Designing a minibinder for an Acb2/Tad1 hairpin domain protein

The target, an Acb2/Tad1 hairpin domain-containing protein from Alphaproteobacteria: MAEHQGLPVAGYRPQSDDKVALVNRNKEMEERVLRLLDDLAATAAPGVVDQRWYAIGRAHIEQGFMAVNRAIFQPARVALPAEEK

The starting binder, 75 residues long: SEEARRQIIYLLREIKRVAIRLVRAFRSGGSDEEIDRLSSENDRLIDQLFDVAEEAGVDGVWKILTYIYDYVANQ

Co-folded model of the target and the binder:
């Protein structure tokens, strides 16, 4: 059920399909990274992982994927007069 | 303490609110300046959260924080 996040662009569509594919690949990799972090948190002995930096690092990884996906989608700063779905 | 617990709950709510706005800014037309401001505010709130929790000896806030970000990022 993973839906592509491409914003509709009036007129021409090829970058939308390419962008969706790139972002879906990034989302897949992000899930793999988060599962690795889940495993780290679940399996490390007490005191081996600093929980503060783990949580900060996890949040920043999620922000990093948001930023990279933004770099692909390049959302418009302002709403266009003929906004397309 | 109760005061520390209340402050932690407040900070978690603020972090969630800022994180939601940050995600929306990344995914829509949020400006670079808005994203920078929200990221800085988010980092500051997270530091305050852990400082309060560490001083009060409260465990588990890291887990709640990761839940918040996982939830918000999947919006």
């Amino acid at each position: 059920m993973a839906e592509h996040q491409g914003l509709p662009v009036a007129g021409y569509r090829p970058q939308s399909d390419d962008k969706v594919a790139l972002v879906n690949r990034n989302k897949e990799m992000e899930e793999r990274v988060l599962r690795l972090l889940d495993d780290l948190a679940a399996t490390a002995a007490p005191g081996v992982v600093d929980q503060r930096w783990y949580a900060i690092g996890r949040a920043h990884i999620e922000q990093g994927f948001m930023a990279v996906n933004r770099a692909i989608f390049q959302p418009a700063r302002v709403a266009l007069p003929a906004e397309e779905k | 303490s109760e005061e520390a617990r209340r402050q932690i709950i407040y900070l978690l709510r603020e972090i969630k609110r800022v994180a939601i706005r940050l995600v929306r800014a990344f995914r829509s037309g949020g400006s670079d300046e808005e994203i920078d401001r929200l990221s800085s505010e988010n980092d500051r709130l997270i530091d305050q959260l852990f400082d309060v929790a560490e001083e009060a000896g409260v465990d588990g806030v890291w887990k709640i924080l990761t839940y918040i970000y996982d939830y918000v990022a999947n919006q």

The site is mostly helical. At one end, the target's Met66, Ala67 and Arg70 meet the binder's Phe26. In the middle lie the target's Ala59, His60, Glu62 and Gln63, with Arg58 nearby. At the other end, the target's Gln51, Arg52, Tyr54, Ala55 and Ile56 face the binder's second and third helices.

None of these binders has been made or tested, so every structure and binding effect here is a computed prediction. Each trial mutates the incumbent, the best design so far, and is judged against it. The starting binder is the first incumbent.

With leucine in place of Phe26, asparagine in place of Arg27, leucine in place of Trp62 and phenylalanine in place of Tyr69, the variant and the incumbent bind about equally. True or false? False; the variant is predicted to bind far worse, and has no reliable pose. In the incumbent, Phe26 lies against the target's Met66, Ala67 and Arg70, while Trp62 and Tyr69 hydrogen-bond to the target's Gln51 and Gln63, respectively. Arg27 only grazes the target. No single mutation can be blamed.

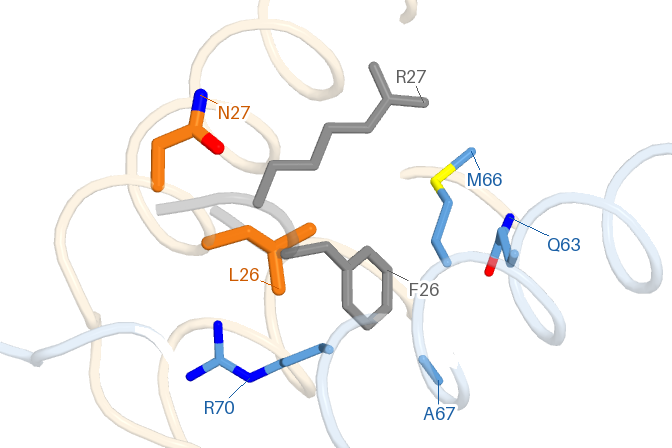
Leucine in place of Phe26 and asparagine in place of Arg27, overlaid on the earlier pose near the target's Gln63, Met66, Ala67 and Arg70, with old side chains gray, new ones orange and target residues blue. In every panel, a dashed line is a polar contact in that particular model; only those that persist from model to model count as bonds in the text.

How would methionine in place of Asp47 change the interaction with the target? It is predicted to weaken it. Aspartate forms a salt bridge with the target's Arg52. Methionine instead packs against the target's Trp53 and Ile56, with a backbone hydrogen bond to Arg52. Other contacts shift, and the hydrogen bonds from the binder's Trp62 and Tyr69 disappear. In this setting, the gains apparently fail to cover the losses.

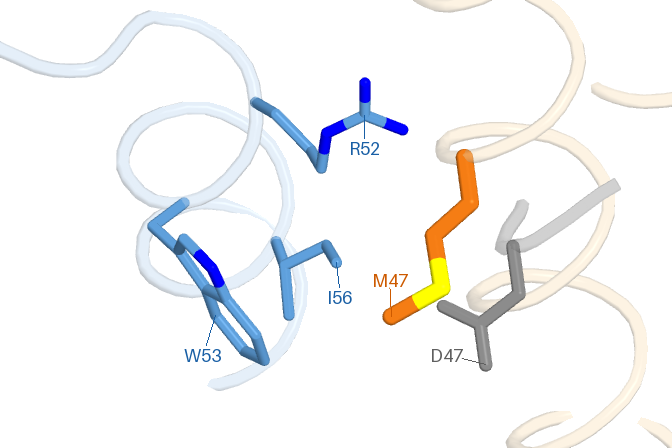
Methionine in place of Asp47, with the target's Arg52, Trp53 and Ile56.

True or false: with histidine in place of Leu65, the binder no longer binds as well as the incumbent? False; it is predicted to bind about as well, and the incumbent stays. Both side chains rest against the target's Ala55, which suggests that this contact can tolerate a more polar partner.

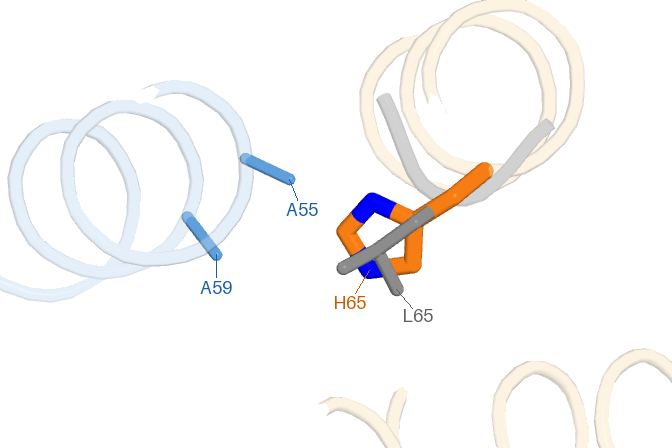
Histidine in place of Leu65, with the target's Ala55 and Ala59.

A variant with asparagine in place of Ser39 binds about as well as the incumbent. True or false? False; predicted binding is far worse, with no dependable placement on the target. Serine only brushes the target's Gln63, so lost contacts do not explain the result. There may be too little room for a larger side chain.

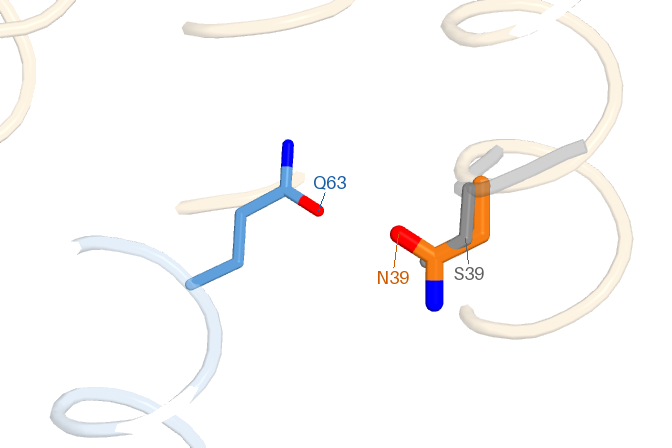
Asparagine in place of Ser39, with the target's Gln63.

How would valine in place of Ala25, histidine in place of Arg27, phenylalanine in place of Asp47 and proline in place of Phe50 change the interaction? They are expected to weaken it greatly, leaving the pose uncertain. The set removes Asp47's salt bridge to the target's Arg52 and the ring that covers the target's Arg52 and Ala55. Proline also tends to disrupt helices, though its share of the damage is unknown.

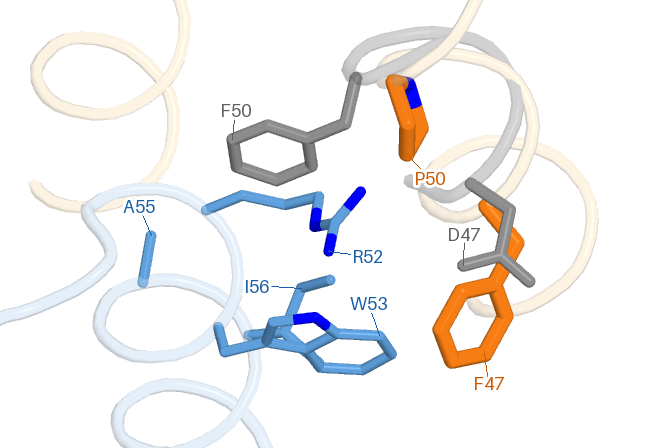
Phenylalanine in place of Asp47 and proline in place of Phe50, with the target's Arg52, Trp53, Ala55 and Ile56.

True or false: with tyrosine in place of Phe50, the binder falls short of the incumbent? True; it is predicted to bind far less well, and no convincing complex emerges. Tyrosine adds only a hydroxyl to the ring that sits against the target's Arg52 and Ala55. That spot probably lacks either the space or a suitable partner for a polar tip.

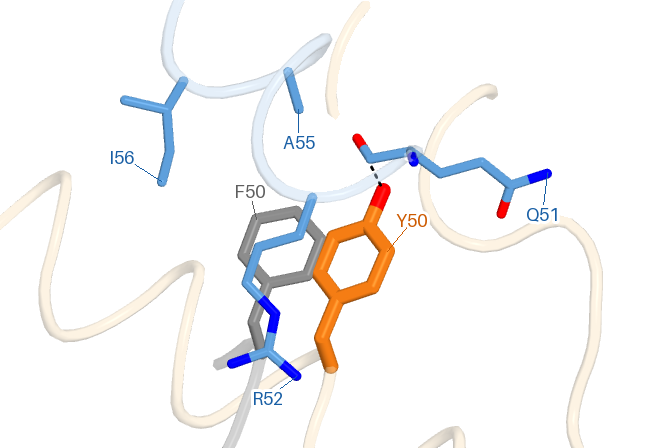
Tyrosine in place of Phe50, with the target's Gln51, Arg52, Ala55 and Ile56.

With lysine in place of Arg27, serine in place of Glu54, valine in place of Thr66 and lysine in place of Asp70, binding stays about the same. True or false? False; the modelled binding is worse. Ser54 gives up the salt bridge to the target's Arg52. Val66 still meets the target's Arg58 but loses threonine's contacts with the target's Tyr54 and Ala55. Lys70 pairs with the target's Asp38, yet puts a positive charge beside Arg58, aspartate's former partner. Any of these could contribute.

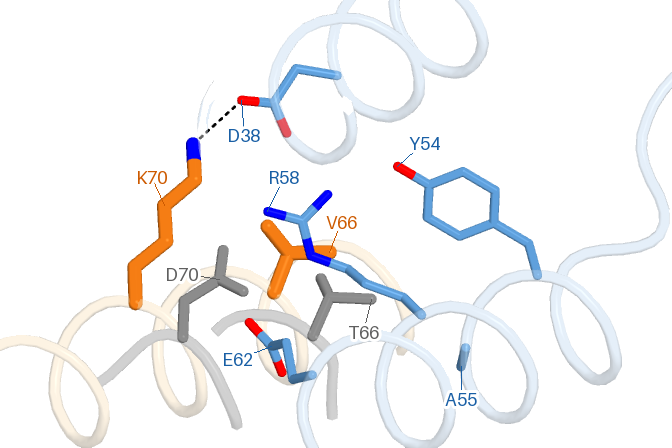
Valine in place of Thr66 and lysine in place of Asp70, with the target's Asp38, Tyr54, Ala55, Arg58 and Glu62.

How would arginine in place of Ala73 change the interaction? It is predicted to strengthen it, and this variant becomes the incumbent. Alanine simply touches the target's Glu62. Arginine keeps that contact and adds a salt bridge, the likely source of the gain. Around the target's Gln63, the binder's Ser39 acquires a hydrogen bond and Phe26 a packing contact, while Tyr69 loses its hydrogen bond.

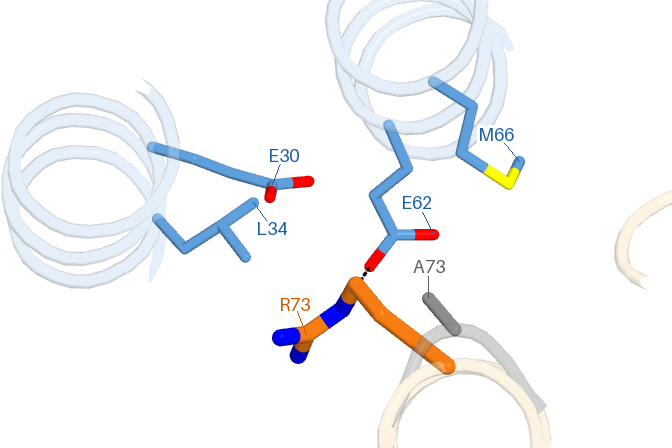
Arginine in place of Ala73, with the target's Glu30, Leu34, Glu62 and Met66.

True or false: with leucine in place of Trp62, the binder no longer matches the incumbent? False in the sense of a loss; it is predicted to bind better, so leucine is carried forward alongside Arg73. Tryptophan contacts the target's Ala41, Gln51 and Tyr54. Leucine trades Ala41 for Ala55, and the binder's Ile46 now packs against the target's Ala55 and Ile56. The smaller side chain may let the helices settle more snugly.

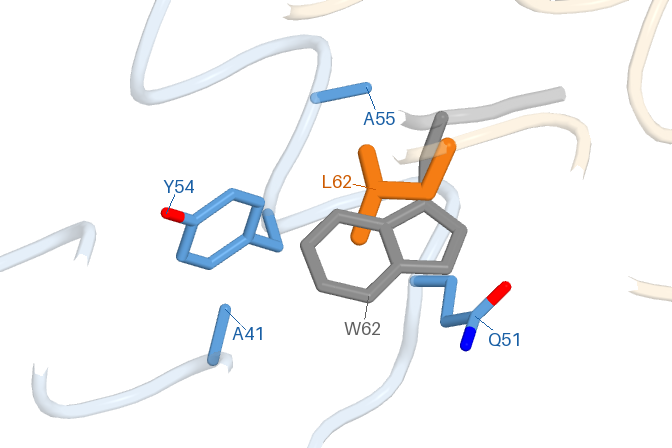
Leucine in place of Trp62, with the target's Ala41, Gln51, Tyr54 and Ala55.

A variant with alanine in place of Val23, arginine in place of Ser28, asparagine in place of Ile35 and serine in place of Asp70 binds about as well as the incumbent. True or false? False; it is predicted to bind far worse. Packing by positions 23 and 35 against the target's Met66 and Arg70 fades to a light touch, and Ser70 loses the salt bridge to the target's Arg58. Arg28 merely skims the target's loop from Pro75 to Val78, apparently too little to compensate.

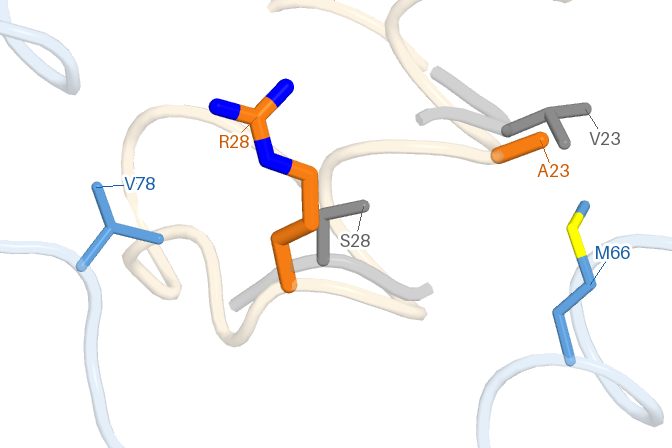
Arginine in place of Ser28 and alanine in place of Val23, with the target's Met66 and Val78.

How would glutamate in place of Leu22, valine in place of Ile46, phenylalanine in place of Asp70 and proline in place of Arg73 change the interaction? They are predicted to weaken it sharply, with no trustworthy pose. The salt bridges to the target's Arg58 and Glu62 both lose their binder partners, a charge replaces the leucine against the target's Gln63, and proline enters a helix. These effects cannot be separated.

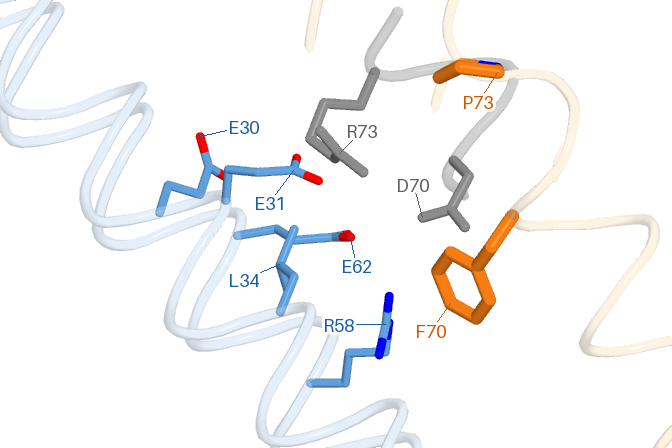
Proline in place of Arg73 and phenylalanine in place of Asp70, overlaid on the earlier pose with the target's Glu30, Glu31, Leu34, Arg58 and Glu62.

True or false: with arginine in place of Asp70, the binder binds less well than the incumbent? True; predicted binding is far worse, and the placement is unresolved. Aspartate sits near the target's like-charged Glu62, so reversing its charge might seem attractive. But it also pairs with the target's Arg58, and turning that attraction into repulsion probably matters more.

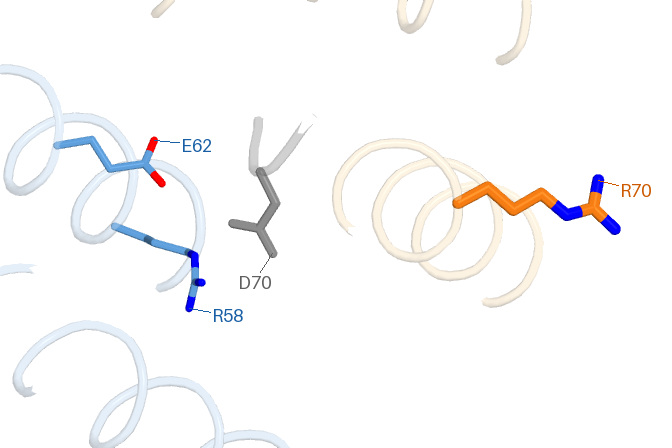
Arginine in place of Asp70, overlaid on the earlier pose with the target's Arg58 and Glu62.

With isoleucine in place of Thr66, the variant and the incumbent bind about equally. True or false? False; the variant is expected to bind far worse and finds no clear pose. Threonine lies against the target's Arg58. Its small size or its hydroxyl may suit that charged neighbor, consistent with the earlier valine variant, though the contacts do not settle the cause.

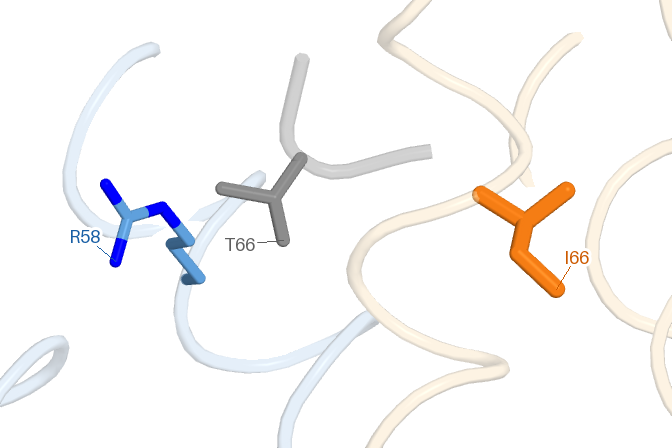
Isoleucine in place of Thr66, overlaid on the earlier pose with the target's Arg58.

How would tyrosine in place of Ser28 change the interaction? By the prediction, it likely would not change it, and serine stays. Serine grazes the target's Pro75, and tyrosine extends that faint contact to the target's Ala76 and Val78. The binder's Arg73 also gains a salt bridge to the target's Glu31, without evident benefit. Position 28 seems too peripheral for the added bulk to count.

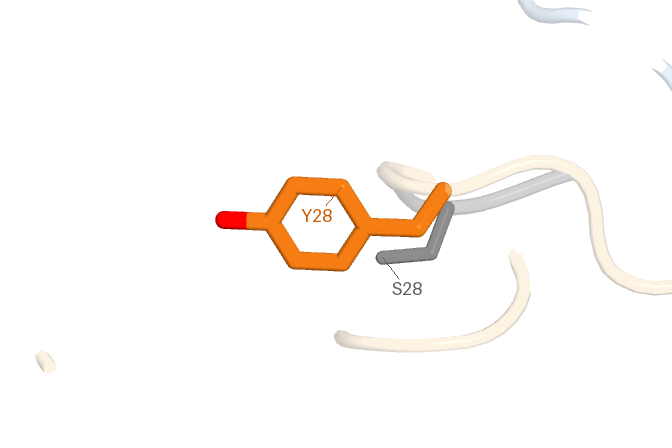
Tyrosine in place of Ser28, with no target residue close enough to be drawn.

True or false: with methionine in place of Leu62, the binder no longer binds as well as the incumbent? True; the computed binding is weaker. Methionine keeps the contacts with the target's Gln51 and Tyr54, but both it and the binder's Ile46 lose touch with the target's Ala55. Since tryptophan also misses Ala55, leucine's compact, branched shape appears to fit best of the three.

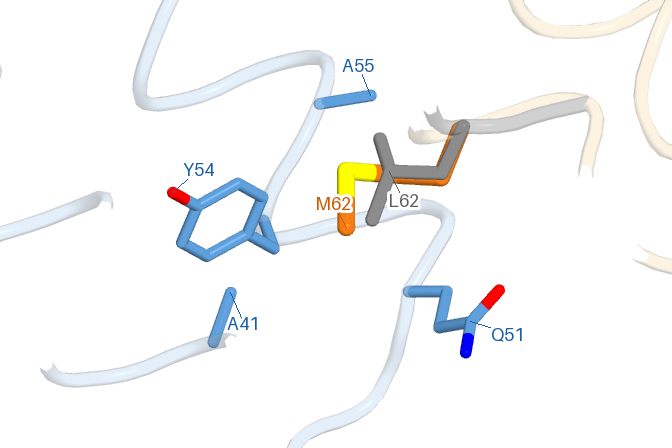
Methionine in place of Leu62, with the old binder overlaid on the new pose near the target's Ala41, Gln51, Tyr54 and Ala55.

With phenylalanine in place of Leu22, leucine in place of Asp47, proline in place of Glu54 and glutamate in place of Asp70, binding is about unchanged. True or false? False; it is predicted to be far worse, without a credible pose. Asp47 and Glu54 both pair with the target's Arg52 in the incumbent, and neither replacement can. The set also adds a helical proline and enlarges the side chains facing the target's Gln63 and Arg58, so the cause remains open.

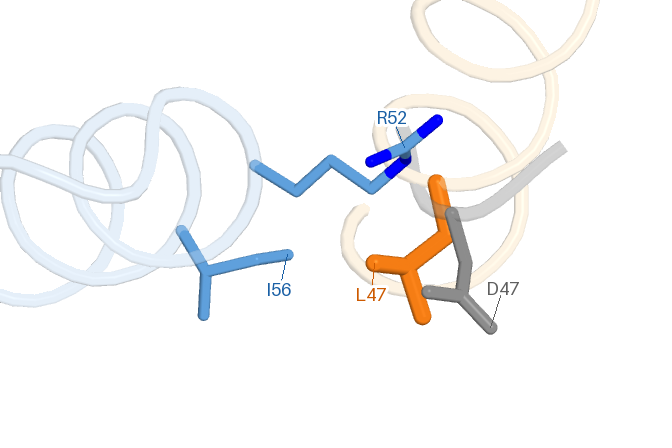
Leucine in place of Asp47, with the target's Arg52 and Ile56.

How would tyrosine in place of Ala19, histidine in place of Arg24, methionine in place of Asp47 and phenylalanine in place of Tyr69 change the interaction? They are predicted to strengthen it, and all four enter the incumbent. Tyr19 hydrogen-bonds to the target's Glu62, where alanine makes no lasting contact. Met47 exchanges a salt bridge for packing against the target's Arg52 and Ile56. Phe69 keeps tyrosine's contact with the target's Ala59, and position 24 makes no stable contact either way. Met47 alone does worse in the starting binder, so either its surroundings now suit it or its companions outweigh its cost. The credit belongs to the set.

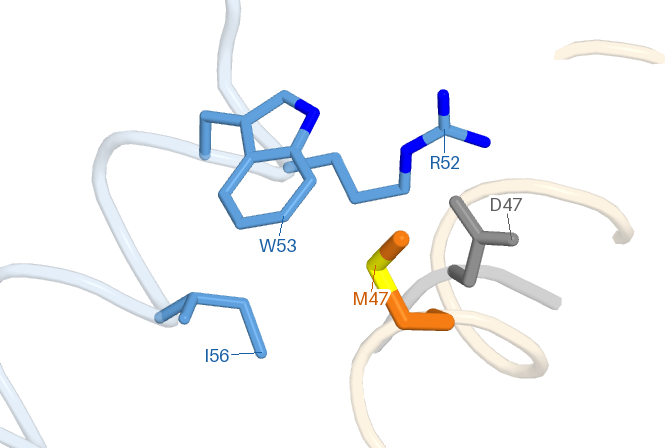
Methionine in place of Asp47, with the target's Arg52, Trp53 and Ile56.

True or false: with threonine in place of Tyr19, alanine in place of Val23, tyrosine in place of Ser28 and glutamate in place of Met47, the binder falls behind the incumbent? True; it is predicted to bind far less well, and its pose is in doubt. Threonine is probably too short to reach the target's Glu62, alanine offers the target's Met66 less surface, and glutamate brings charge near the target's Ile56. Tyr28 makes little difference alone in an earlier trial, so suspicion falls on the others.

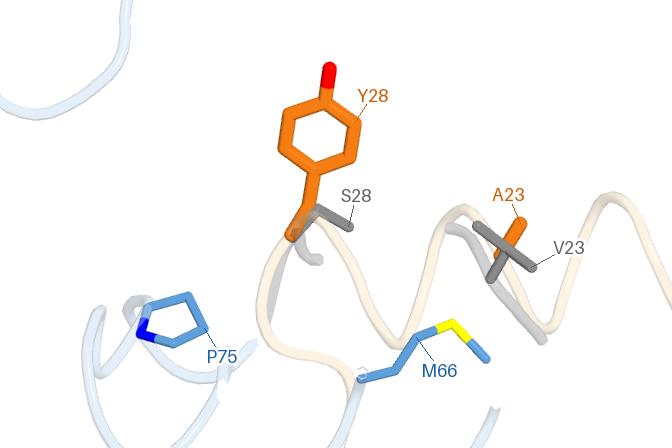
Tyrosine in place of Ser28 and alanine in place of Val23, overlaid on the earlier pose with the target's Met66 and Pro75.

A variant with aspartate in place of Phe50 binds about as well as the incumbent. True or false? False; predicted binding is far worse. Aspartate gains a salt bridge to the target's Arg52 but loses the ring's packing on the target's Gln51 and Ala55. The binder's Leu62 also loses contact with the target's Tyr54 and Ala55. As with tyrosine, the inference is that this spot prefers a wholly nonpolar ring.

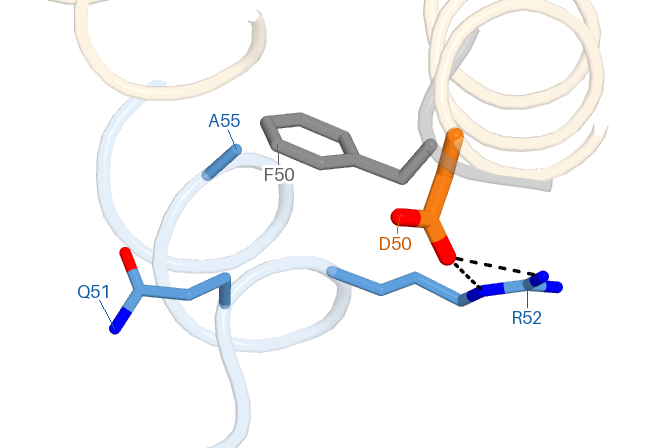
Aspartate in place of Phe50, with the target's Gln51, Arg52 and Ala55.

The best design overall carries Tyr19, His24, Met47, Leu62, Phe69 and Arg73. It is predicted to bind far better than the starting binder, with a confidently modelled interface.

Its sequence: SEEARRQIIYLLREIKRVYIRLVHAFRSGGSDEEIDRLSSENDRLIMQLFDVAEEAGVDGVLKILTYIFDYVRNQ

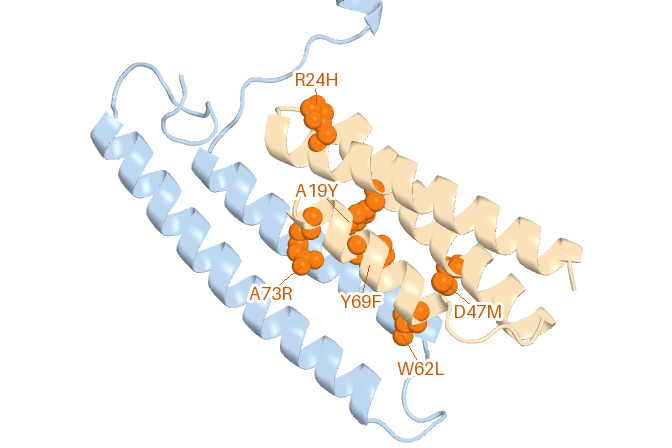
The whole final complex, with the target pale blue, the binder pale orange and side chains that differ from the start as orange spheres.

The predictions favor a well-fitted nonpolar patch over the target's Gln51 to Ile56, built from the binder's Ile46, Met47, Phe50 and Leu62. Phenylalanine at 50 and leucine at 62 have the most direct support. At the other end, the binder's Leu22, Val23, Phe26 and Ile35 cover the target's Gln63, Met66, Ala67 and Arg70, and the binder's backbone hydrogen-bonds to that arginine. These four are mutated only in groups, so their individual importance is less certain.

The predictions also favor matched charges and hydrogen bonds: the binder's Asp51 with the target's Arg52, Asp70 with Arg58, Arg73 and Tyr19 with Glu62, Asp43 with His60, and Ser39 with Gln63. They argue against a polar group at binder position 50, a positive charge at 70, and the larger side chains tried at 39 and 66. Every set containing a helical proline also fares badly, while the mutations tried singly at 28 and 65 make little difference. A new salt bridge looks most useful when it preserves the packing already there.